Reshaping a nanobody interface against a PorT family protein

The target is a PorT family protein from Chryseobacterium sp. SC28, and the sequence used here may be only one domain of it. The binder is a nanobody, a single antibody domain that meets its target mainly through three loops, CDR1, CDR2 and CDR3. Residues in both chains are numbered sequentially from the first residue shown, so antibody numbering schemes do not apply.

Target sequence: MKKIMLVGAIALFGAMNAQTKFGLKAGGNLSSVSNTEDNESKFGFYGGAFANMPLSASFNIQPELIYSGKGVSFDGAGDPRLNLDYISVPVFFQYEATPQFYLEAGPEFSFLISAKTKYDGASVDVKDSINGFDLGIGLGAGYNFTASFGANIRYVAGVTDILKDNEDDAYTNGVLQLGLTYTFQK

Starting nanobody sequence: QVQLVESGGGLVQPGGSLRLSCAASGFTVSENDMAWFRQAPGKEREGVSWLYKDLNLATYVDSVKDRFTISRHNANNTVYLQMNMLKPEDTAIYYCAAYVTWKYPGGREYYKYWGQGTQVTVSS

A model of the two together, with the target as the first chain:
Amino acid sequence: MKKIMLVGAIALFGAMNAQTKFGLKAGGNLSSVSNTEDNESKFGFYGGAFANMPLSASFNIQPELIYSGKGVSFDGAGDPRLNLDYISVPVFFQYEATPQFYLEAGPEFSFLISAKTKYDGASVDVKDSINGFDLGIGLGAGYNFTASFGANIRYVAGVTDILKDNEDDAYTNGVLQLGLTYTFQK
Amino acid sequence: QVQLVESGGGLVQPGGSLRLSCAASGFTVSENDMAWFRQAPGKEREGVSWLYKDLNLATYVDSVKDRFTISRHNANNTVYLQMNMLKPEDTAIYYCAAYVTWKYPGGREYYKYWGQGTQVTVSS
Repeated sequence: MKKIMLVGAIALFGAMNAQTKFGLKAGGNLSSVSNTEDNESKFGFYGGAFANMPLSASFNIQPELIYSGKGVSFDGAGDPRLNLDYISVPVFFQYEATPQFYLEAGPEFSFLISAKTKYDGASVDVKDSINGFDLGIGLGAGYNFTASFGANIRYVAGVTDILKDNEDDAYTNGVLQLGLTYTFQK
Repeated sequence: QVQLVESGGGLVQPGGSLRLSCAASGFTVSENDMAWFRQAPGKEREGVSWLYKDLNLATYVDSVKDRFTISRHNANNTVYLQMNMLKPEDTAIYYCAAYVTWKYPGGREYYKYWGQGTQVTVSS
């Protein structure tokens, strides 16, 4: 019974509104952390799977399970950067403005799997200093070139502090994502 | 004229403690990233601890984690390394390092500065 409500809701909703379609997505991240000085965007990758669940003729809900490489680079001696690796669960609502073009928004729930600093060639584990959970809100758009193949752009703004026990201004993730989607057909 | 002067090294028994000091002049420690490095006899210089200005984050290599603490005192422009539970393998010359960004009209320049080092010897 551990997943009865979630599985039941997905199954019933898919049967009631339209076929649920599964897919894969992958792309690049440009990430930063708010309230840092001399920061630069850090390049990373994301990838994973999604379930596209129609709610109506023009609206979908799309839960996802992805790896997402976030963090920040700094403009300074030693090429300092902070690498934050997450397993993320975006749950986005999509509006299909045309059969090919959609807009989307929703929460992203992220769970930290690795946190490291790189400085002057040294890589140091800092997971004990980073919060294990990160909440973000995102906006995005996508274009489906075919029934299966599409592109997606998304910006996710973190709303929770990434540092544990921080008494100063919050440091929040910011991630621009650009990638490709592949939706399995039957 | 940037200068880093380490002090506080010496001979200590295993399990003992020392506090190293790095007095800085020519720049402000709170506005730049600071670090401690060490070089054991016959080995390459290795990083020990970093203090990042942007994230107010202190980091440590695994071998010293939970034993060493890096900090700074802005009023005297000094960085410290508190070393507890010292082991013979901590024996090394300890160097203070600063990663300084100089800002001027039309650009920035990045420099890494070193102190002269202070000897730490852990021996019974």

In the starting model, the nanobody sat across strands and neighbouring loops of the target. At the centre lay the target's Tyr119, touched by the binder's Asp33 from CDR1, Trp50 and Tyr52 from CDR2, and Tyr99 from CDR3. Asp33 hydrogen-bonded to Tyr119, Tyr52 to the target's Thr117, and Tyr99 to its Asp120. Around this centre the target showed many acidic groups, which the binder met with basic ones: Lys53, Lys103 and Arg108 formed salt bridges with Asp38, Arg108 also with Asp75, Lys112 with Asp120, and the framework residue Lys65 with Asp128. Leu55 in CDR2 lay against the target's Thr36, Phe74 and Tyr171. Both the structures and the effects described below were calculated from modelled interfaces; nothing was measured at the bench. Each variant was compared with the parent sequence, meaning the best design up to that point.

The first variant carried D54N, a substitution in CDR2. As a result of D54N, predicted affinity toward the target was neither gained nor lost, and the parent sequence was kept. Asp54 had hydrogen-bonded to the backbone of the target's Glu37 while placing its negative charge close to that residue's own, and it had also touched Phe74. Asn54 kept the hydrogen bond and the contact with Phe74 without the charge. The relief of repulsion may have been offset by lost packing against Glu37 and, elsewhere, between the binder's Tyr99 and the target's Gly78.

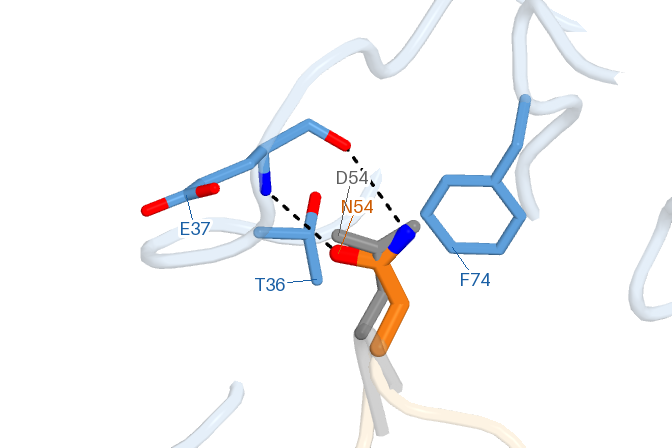
Close-up of D54N, with the old side chain in gray, the new one in orange and the target's Thr36, Glu37 and Phe74 in blue. Dashes in these pictures mark polar contacts in a single prediction; the discussion ignores those that don't recur across predictions.

The next variant carried Y110H, in CDR3. Y110H likely made the nanobody a tighter binder than the parent sequence, by a plain margin in the predictions, and it was carried forward. Tyr110 had hydrogen-bonded to the target's Asp75 and rested against Asp75, Gly76 and Ala77. His110, a smaller and more polar ring, made the same set of contacts. The contacts therefore do not explain the gain.

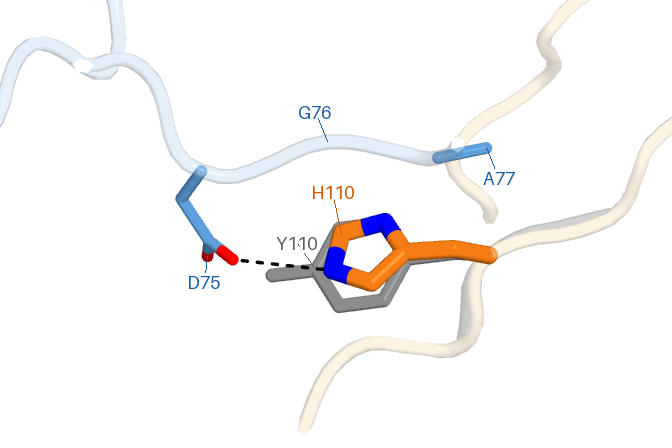
Close-up of Y110H beside the target's Asp75, Gly76 and Ala77.

Two CDR2 substitutions, Y52Q and N56V, were then made together. The predicted outcome of the pair was a plain loss of binding to the target, and neither was kept. Tyr52 had hydrogen-bonded to the target's Thr117 and packed against Thr117 and Tyr119; Gln52 made only slight contact there and with Pro80. Residue 56 touched the target lightly both before and after, while Leu55 lost its packing against Phe74. The missing aromatic ring at position 52 is a plausible cause, but the pair cannot be separated on this evidence.

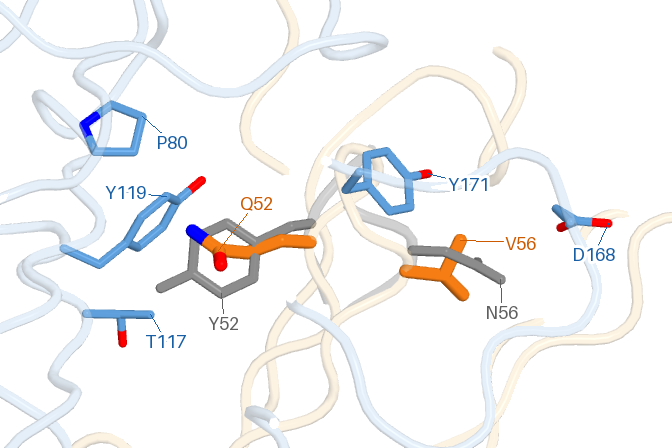
Close-up of Y52Q and N56V with the target's Pro80, Thr117, Tyr119, Asp168 and Tyr171.

The following variant carried D33S, in CDR1. In the D33S variant, recognition of the target was predicted to be much poorer, and the parent sequence was unchanged. Asp33 had hydrogen-bonded to the target's Tyr119 and packed against it. The model did not place the variant reliably on the target, so no contacts can be assigned to Ser33. Serine is small and polar but has no negative charge, and the loss of that charge beside Tyr119 may have mattered.

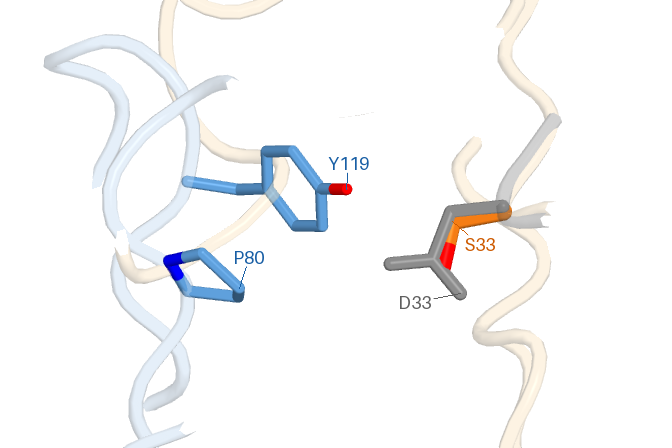
Close-up of D33S, laid onto the earlier design's pose, near the target's Pro80 and Tyr119.

Position 52 was tested again with Y52P. The Y52P change seemed to hurt, with a plain predicted loss of binding, and it was not carried forward. It replaced the tyrosine that had hydrogen-bonded to the target's Thr117 and packed against Thr117 and Tyr119. The placement of this variant was too uncertain for its new contacts to be read. Proline offers neither an aromatic ring nor a polar side-chain group, which may account for the loss.

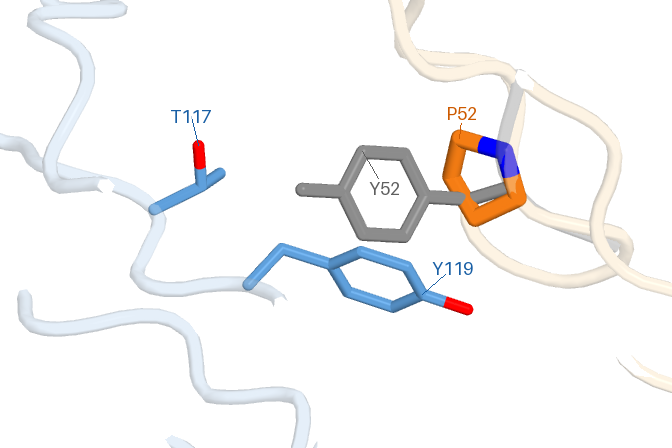
Close-up of Y52P with the target's Thr117 and Tyr119.

Attention moved to CDR3 with Y99S. As a result of Y99S, much of the predicted affinity toward the target was lost, and the parent sequence stood. Tyr99 had rested against the target's Ala77, Tyr119 and Asp120 and had hydrogen-bonded to Asp120. No dependable position was predicted for the variant, so whether Ser99 kept any of this is unknown. Serine retains a hydroxyl but lacks the broad aromatic surface, and that is the likelier source of the loss.

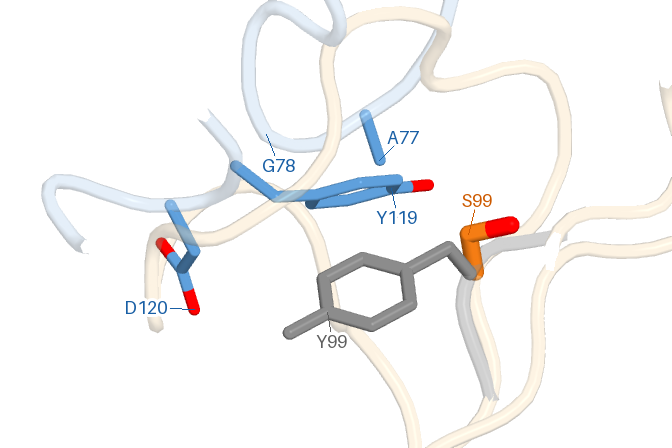
Close-up of Y99S, laid onto the earlier design's pose, with the target's Ala77, Gly78, Tyr119 and Asp120.

Another variant at position 52 carried Y52S. Y52S likely made the nanobody a much looser binder than the parent sequence, and it was set aside. The tyrosine it replaced had bonded to the target's Thr117 and covered part of Tyr119. Again the modelled placement was not trustworthy enough to list contacts for the new residue. Serine can still form hydrogen bonds, so the large predicted loss points toward the missing ring.

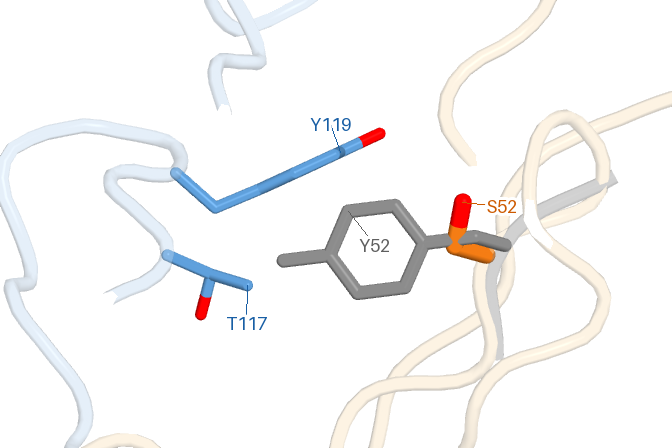
Close-up of Y52S with the target's Thr117 and Tyr119.

The next variant combined two CDR3 substitutions, K103R and Y111K. The predicted outcome of the pair was a large gain in binding to the target, and both were carried forward. Arg103 kept the salt bridge that Lys103 had made with the target's Asp38, and residue 111 made only slight contact with Ala77 in either form. Elsewhere, the backbone of Leu55 gained a hydrogen bond to Tyr171 and Thr59 gained packing against Val124, while Asp54 lost packing against Glu37 and Phe74. These modest shifts do not clearly explain so large a gain, and the credit cannot be divided between the two substitutions.

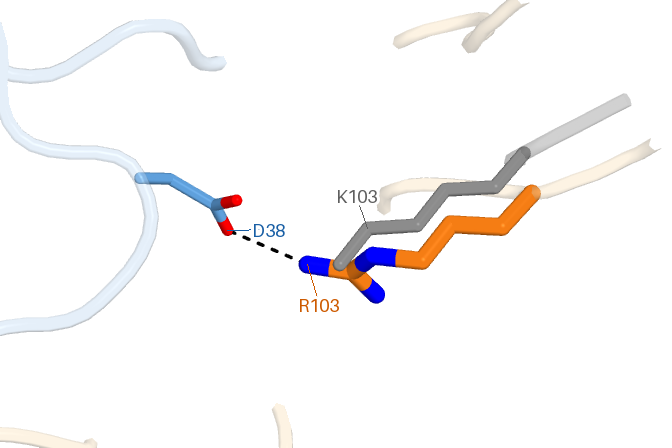
Close-up of K103R with the target's Asp38.

D33Y in CDR1 was then paired with R103L in CDR3. In this double variant, recognition of the target was predicted to be much poorer, and neither substitution was kept. Asp33 had been hydrogen-bonded to the target's Tyr119, and Arg103 had formed a salt bridge with Asp38. The pose was not resolved with confidence, so the new contacts are unknown. Both substitutions removed a charge that had been in use, which may have contributed, though their shares cannot be told apart.

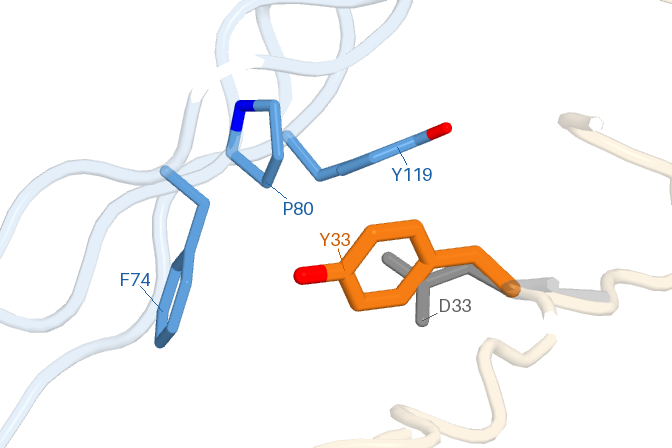
Close-up of D33Y near the target's Phe74, Pro80 and Tyr119.

The following variant carried Y52W, in CDR2. The Y52W change seemed to help, with a plain predicted gain in binding, and it was carried forward. In the parent sequence of this stage, Tyr52 packed against the target's Thr117 and Tyr119. Trp52 kept both contacts and added Phe74 and Pro80. The larger aromatic surface probably accounts for the improvement.

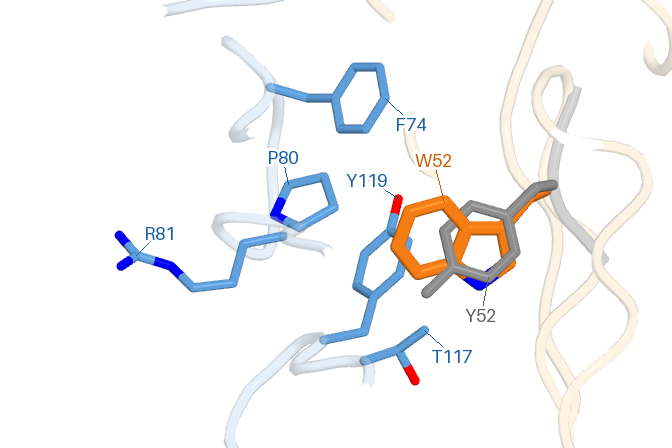
Close-up of Y52W with the target's Phe74, Pro80, Arg81, Thr117 and Tyr119.

D33F in CDR1 and H110N in CDR3 were next tested together. As a result of D33F and H110N, predicted affinity toward the target was largely lost, and the parent sequence was retained. Phe33 packed against the target's Phe74, Pro80 and Tyr119 but gave up the hydrogen bond to Tyr119. Asn110 kept the hydrogen bond to Asp75 but packed only against Gly76. Lys53 gained a hydrogen bond to the backbone of Glu37 and Asp54 gained packing against Phe74, while Lys65 lost its salt bridge with Asp128 and Tyr99 its contact with Gly78. Added greasy contact at position 33 evidently did not make up for what was lost, perhaps including the acidic group, but the two substitutions remain entangled.

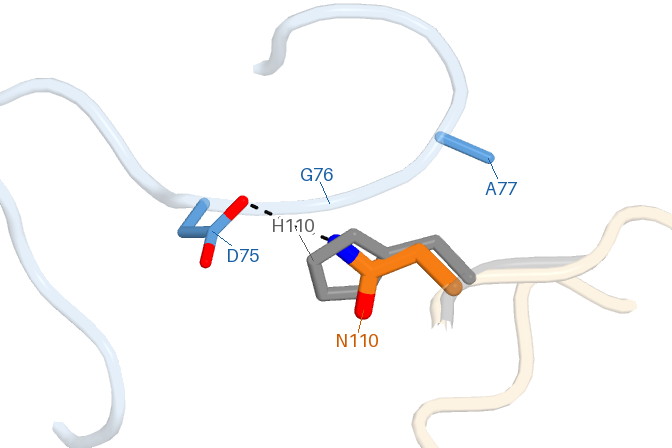
Close-up of H110N with the target's Asp75, Gly76 and Ala77.

D54N was then tried again, now in the improved parent sequence. D54N likely made the nanobody neither a tighter nor a looser binder, and Asp54 was kept. Asp54 had packed against the target's Thr36 and hydrogen-bonded to the backbone of Glu37, again with its charge close to that of Glu37. Asn54 preserved both contacts and added Phe74. Elsewhere, the binder's Phe37 lost packing against Asp120, and the backbone of Leu55 lost its hydrogen bond to Tyr171. These losses may have cancelled the benefit of removing a like charge.

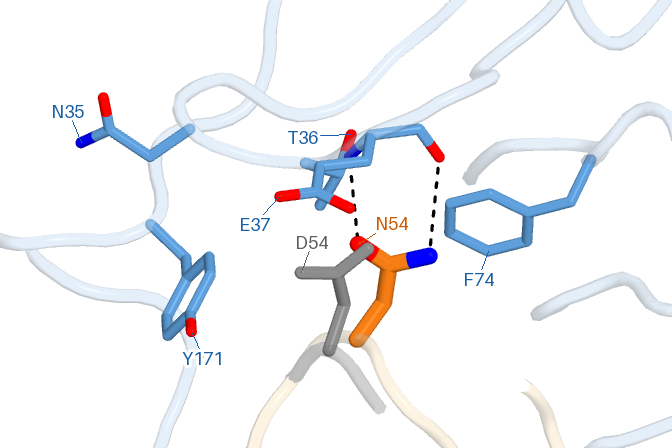
Close-up of D54N with the target's Asn35, Thr36, Glu37, Phe74 and Tyr171.

The next variant carried W52V, in CDR2. The predicted outcome of W52V was a large loss of binding to the target, and Trp52 stayed. Trp52 had packed against the target's Phe74, Pro80, Thr117 and Tyr119, whereas Val52 only grazed Tyr119. Trp50 gained packing against Val124, Lys53 a salt bridge with Glu37, and Asp54 packing against Phe74. Phe37 lost its contact with Asp120, and Leu55 lost both its packing against Thr36 and its backbone hydrogen bond to Tyr171. Valine is hydrophobic but small and not aromatic, so hydrophobic character alone was probably not enough here.

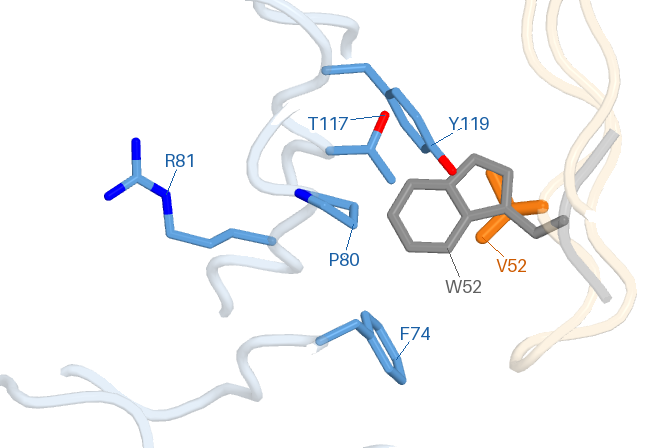
Close-up of W52V with the target's Phe74, Pro80, Arg81, Thr117 and Tyr119.

Two neighbouring CDR2 substitutions, K53S and D54Y, were made together. In this variant, recognition of the target was predicted to be plainly poorer, and neither was carried forward. Lys53 had formed a salt bridge with the target's Asp38; Ser53 made no lasting contact. Tyr54 exchanged the contacts of Asp54 with Thr36 and the backbone of Glu37 for packing against Phe74 and Pro80 and a hydrogen bond to the backbone of Asp75. Lys65 gained a hydrogen bond to the backbone of Asp125, but Phe37 lost its packing against Asp120 and Leu55 its backbone bond to Tyr171. Losing a positive charge opposite Asp38 may have weighed against the variant, although the effect of D54Y cannot be isolated.

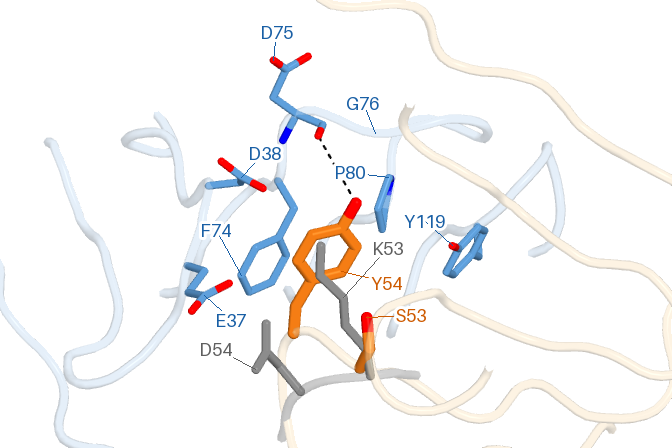
Close-up of K53S and D54Y with the target's Glu37, Asp38, Phe74, Asp75, Gly76, Pro80 and Tyr119.

The following variant carried R108L, in CDR3. The R108L change seemed to do nothing to predicted binding, and Arg108 was kept. Arg108 had formed salt bridges with the target's Asp38 and Asp75 and had packed against Asp75, while Leu108 only brushed the two. One possible reason is that Lys53 and Arg103 could still answer the charge of Asp38.

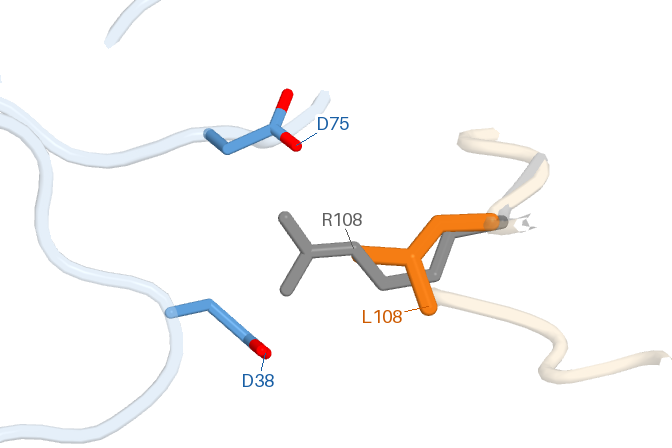
Close-up of R108L with the target's Asp38 and Asp75.

L55V, in CDR2, was tested in the same parent sequence. As a result of L55V, predicted affinity toward the target was plainly lost, and Leu55 was retained. Leu55 had packed against the target's Thr36, Phe74 and Tyr171, and its backbone had hydrogen-bonded to Tyr171. Val55 kept only the packing against Tyr171, although Asp54 gained contact with Phe74. The shorter side chain probably filled this part of the surface less well.

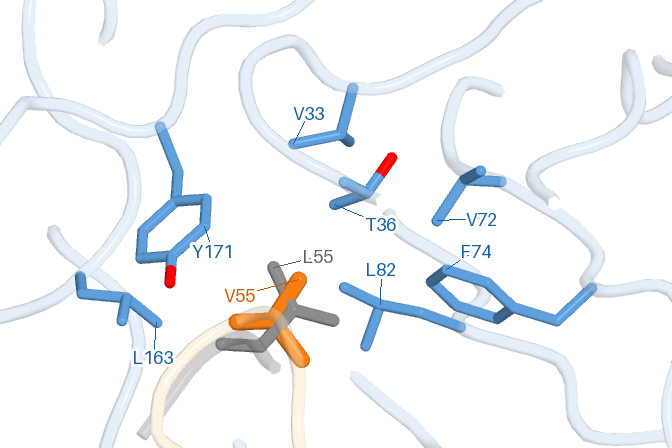
Close-up of L55V with the target's Val33, Thr36, Val72, Phe74, Leu82, Leu163 and Tyr171.

The best design overall was therefore the parent sequence carrying Y52W, K103R, Y110H and Y111K, predicted to bind far better than the starting nanobody.

Final nanobody sequence: QVQLVESGGGLVQPGGSLRLSCAASGFTVSENDMAWFRQAPGKEREGVSWLWKDLNLATYVDSVKDRFTISRHNANNTVYLQMNMLKPEDTAIYYCAAYVTWRYPGGREHKKYWGQGTQVTVSS

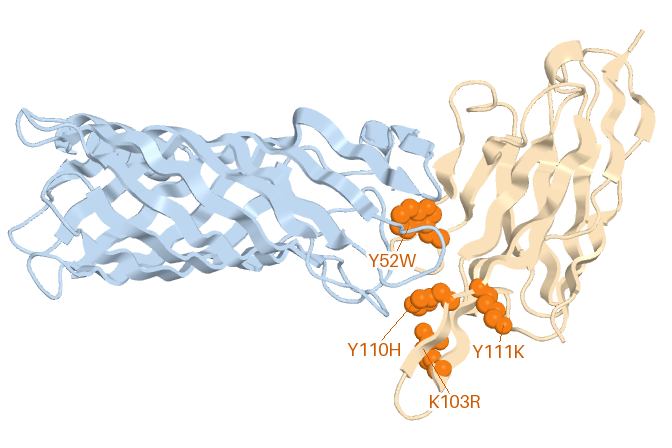
The whole final complex, with the target in pale blue, the binder in pale orange and the side chains that differ from the start shown as orange spheres.

Taken together, the predictions favor a binder that covers the target's Tyr119 with aromatic side chains and keeps an acidic one beside it. Position 52 gave the clearest lesson: tryptophan was favored over tyrosine, while proline, serine and valine each lowered predicted binding, as did glutamine when paired with N56V. A broad aromatic surface reaching Phe74, Pro80, Thr117 and Tyr119 fits all these results. Position 99 also appears to need its tyrosine, though only serine was tried in its place. At position 33, aspartate is the safest choice: serine alone was much worse, and tyrosine and phenylalanine did no better in variants that also carried a second change.

Position 55 favors leucine over the shorter valine, next to Thr36, Phe74 and Tyr171. Facing Asp38, basic side chains at 53 and 103 look sensible, but the evidence comes from paired substitutions, and the neutral result of R108L shows that not every salt bridge in the model is needed. Histidine is favored over tyrosine at 110, for reasons the contacts do not reveal, and the gain from arginine at 103 with lysine at 111 belongs to the pair. At position 54, aspartate and asparagine were predicted to be about equal. What the predictions advise against is small or non-aromatic residues at 52, serine at 99, loss of the acid at 33, and trimming of Leu55.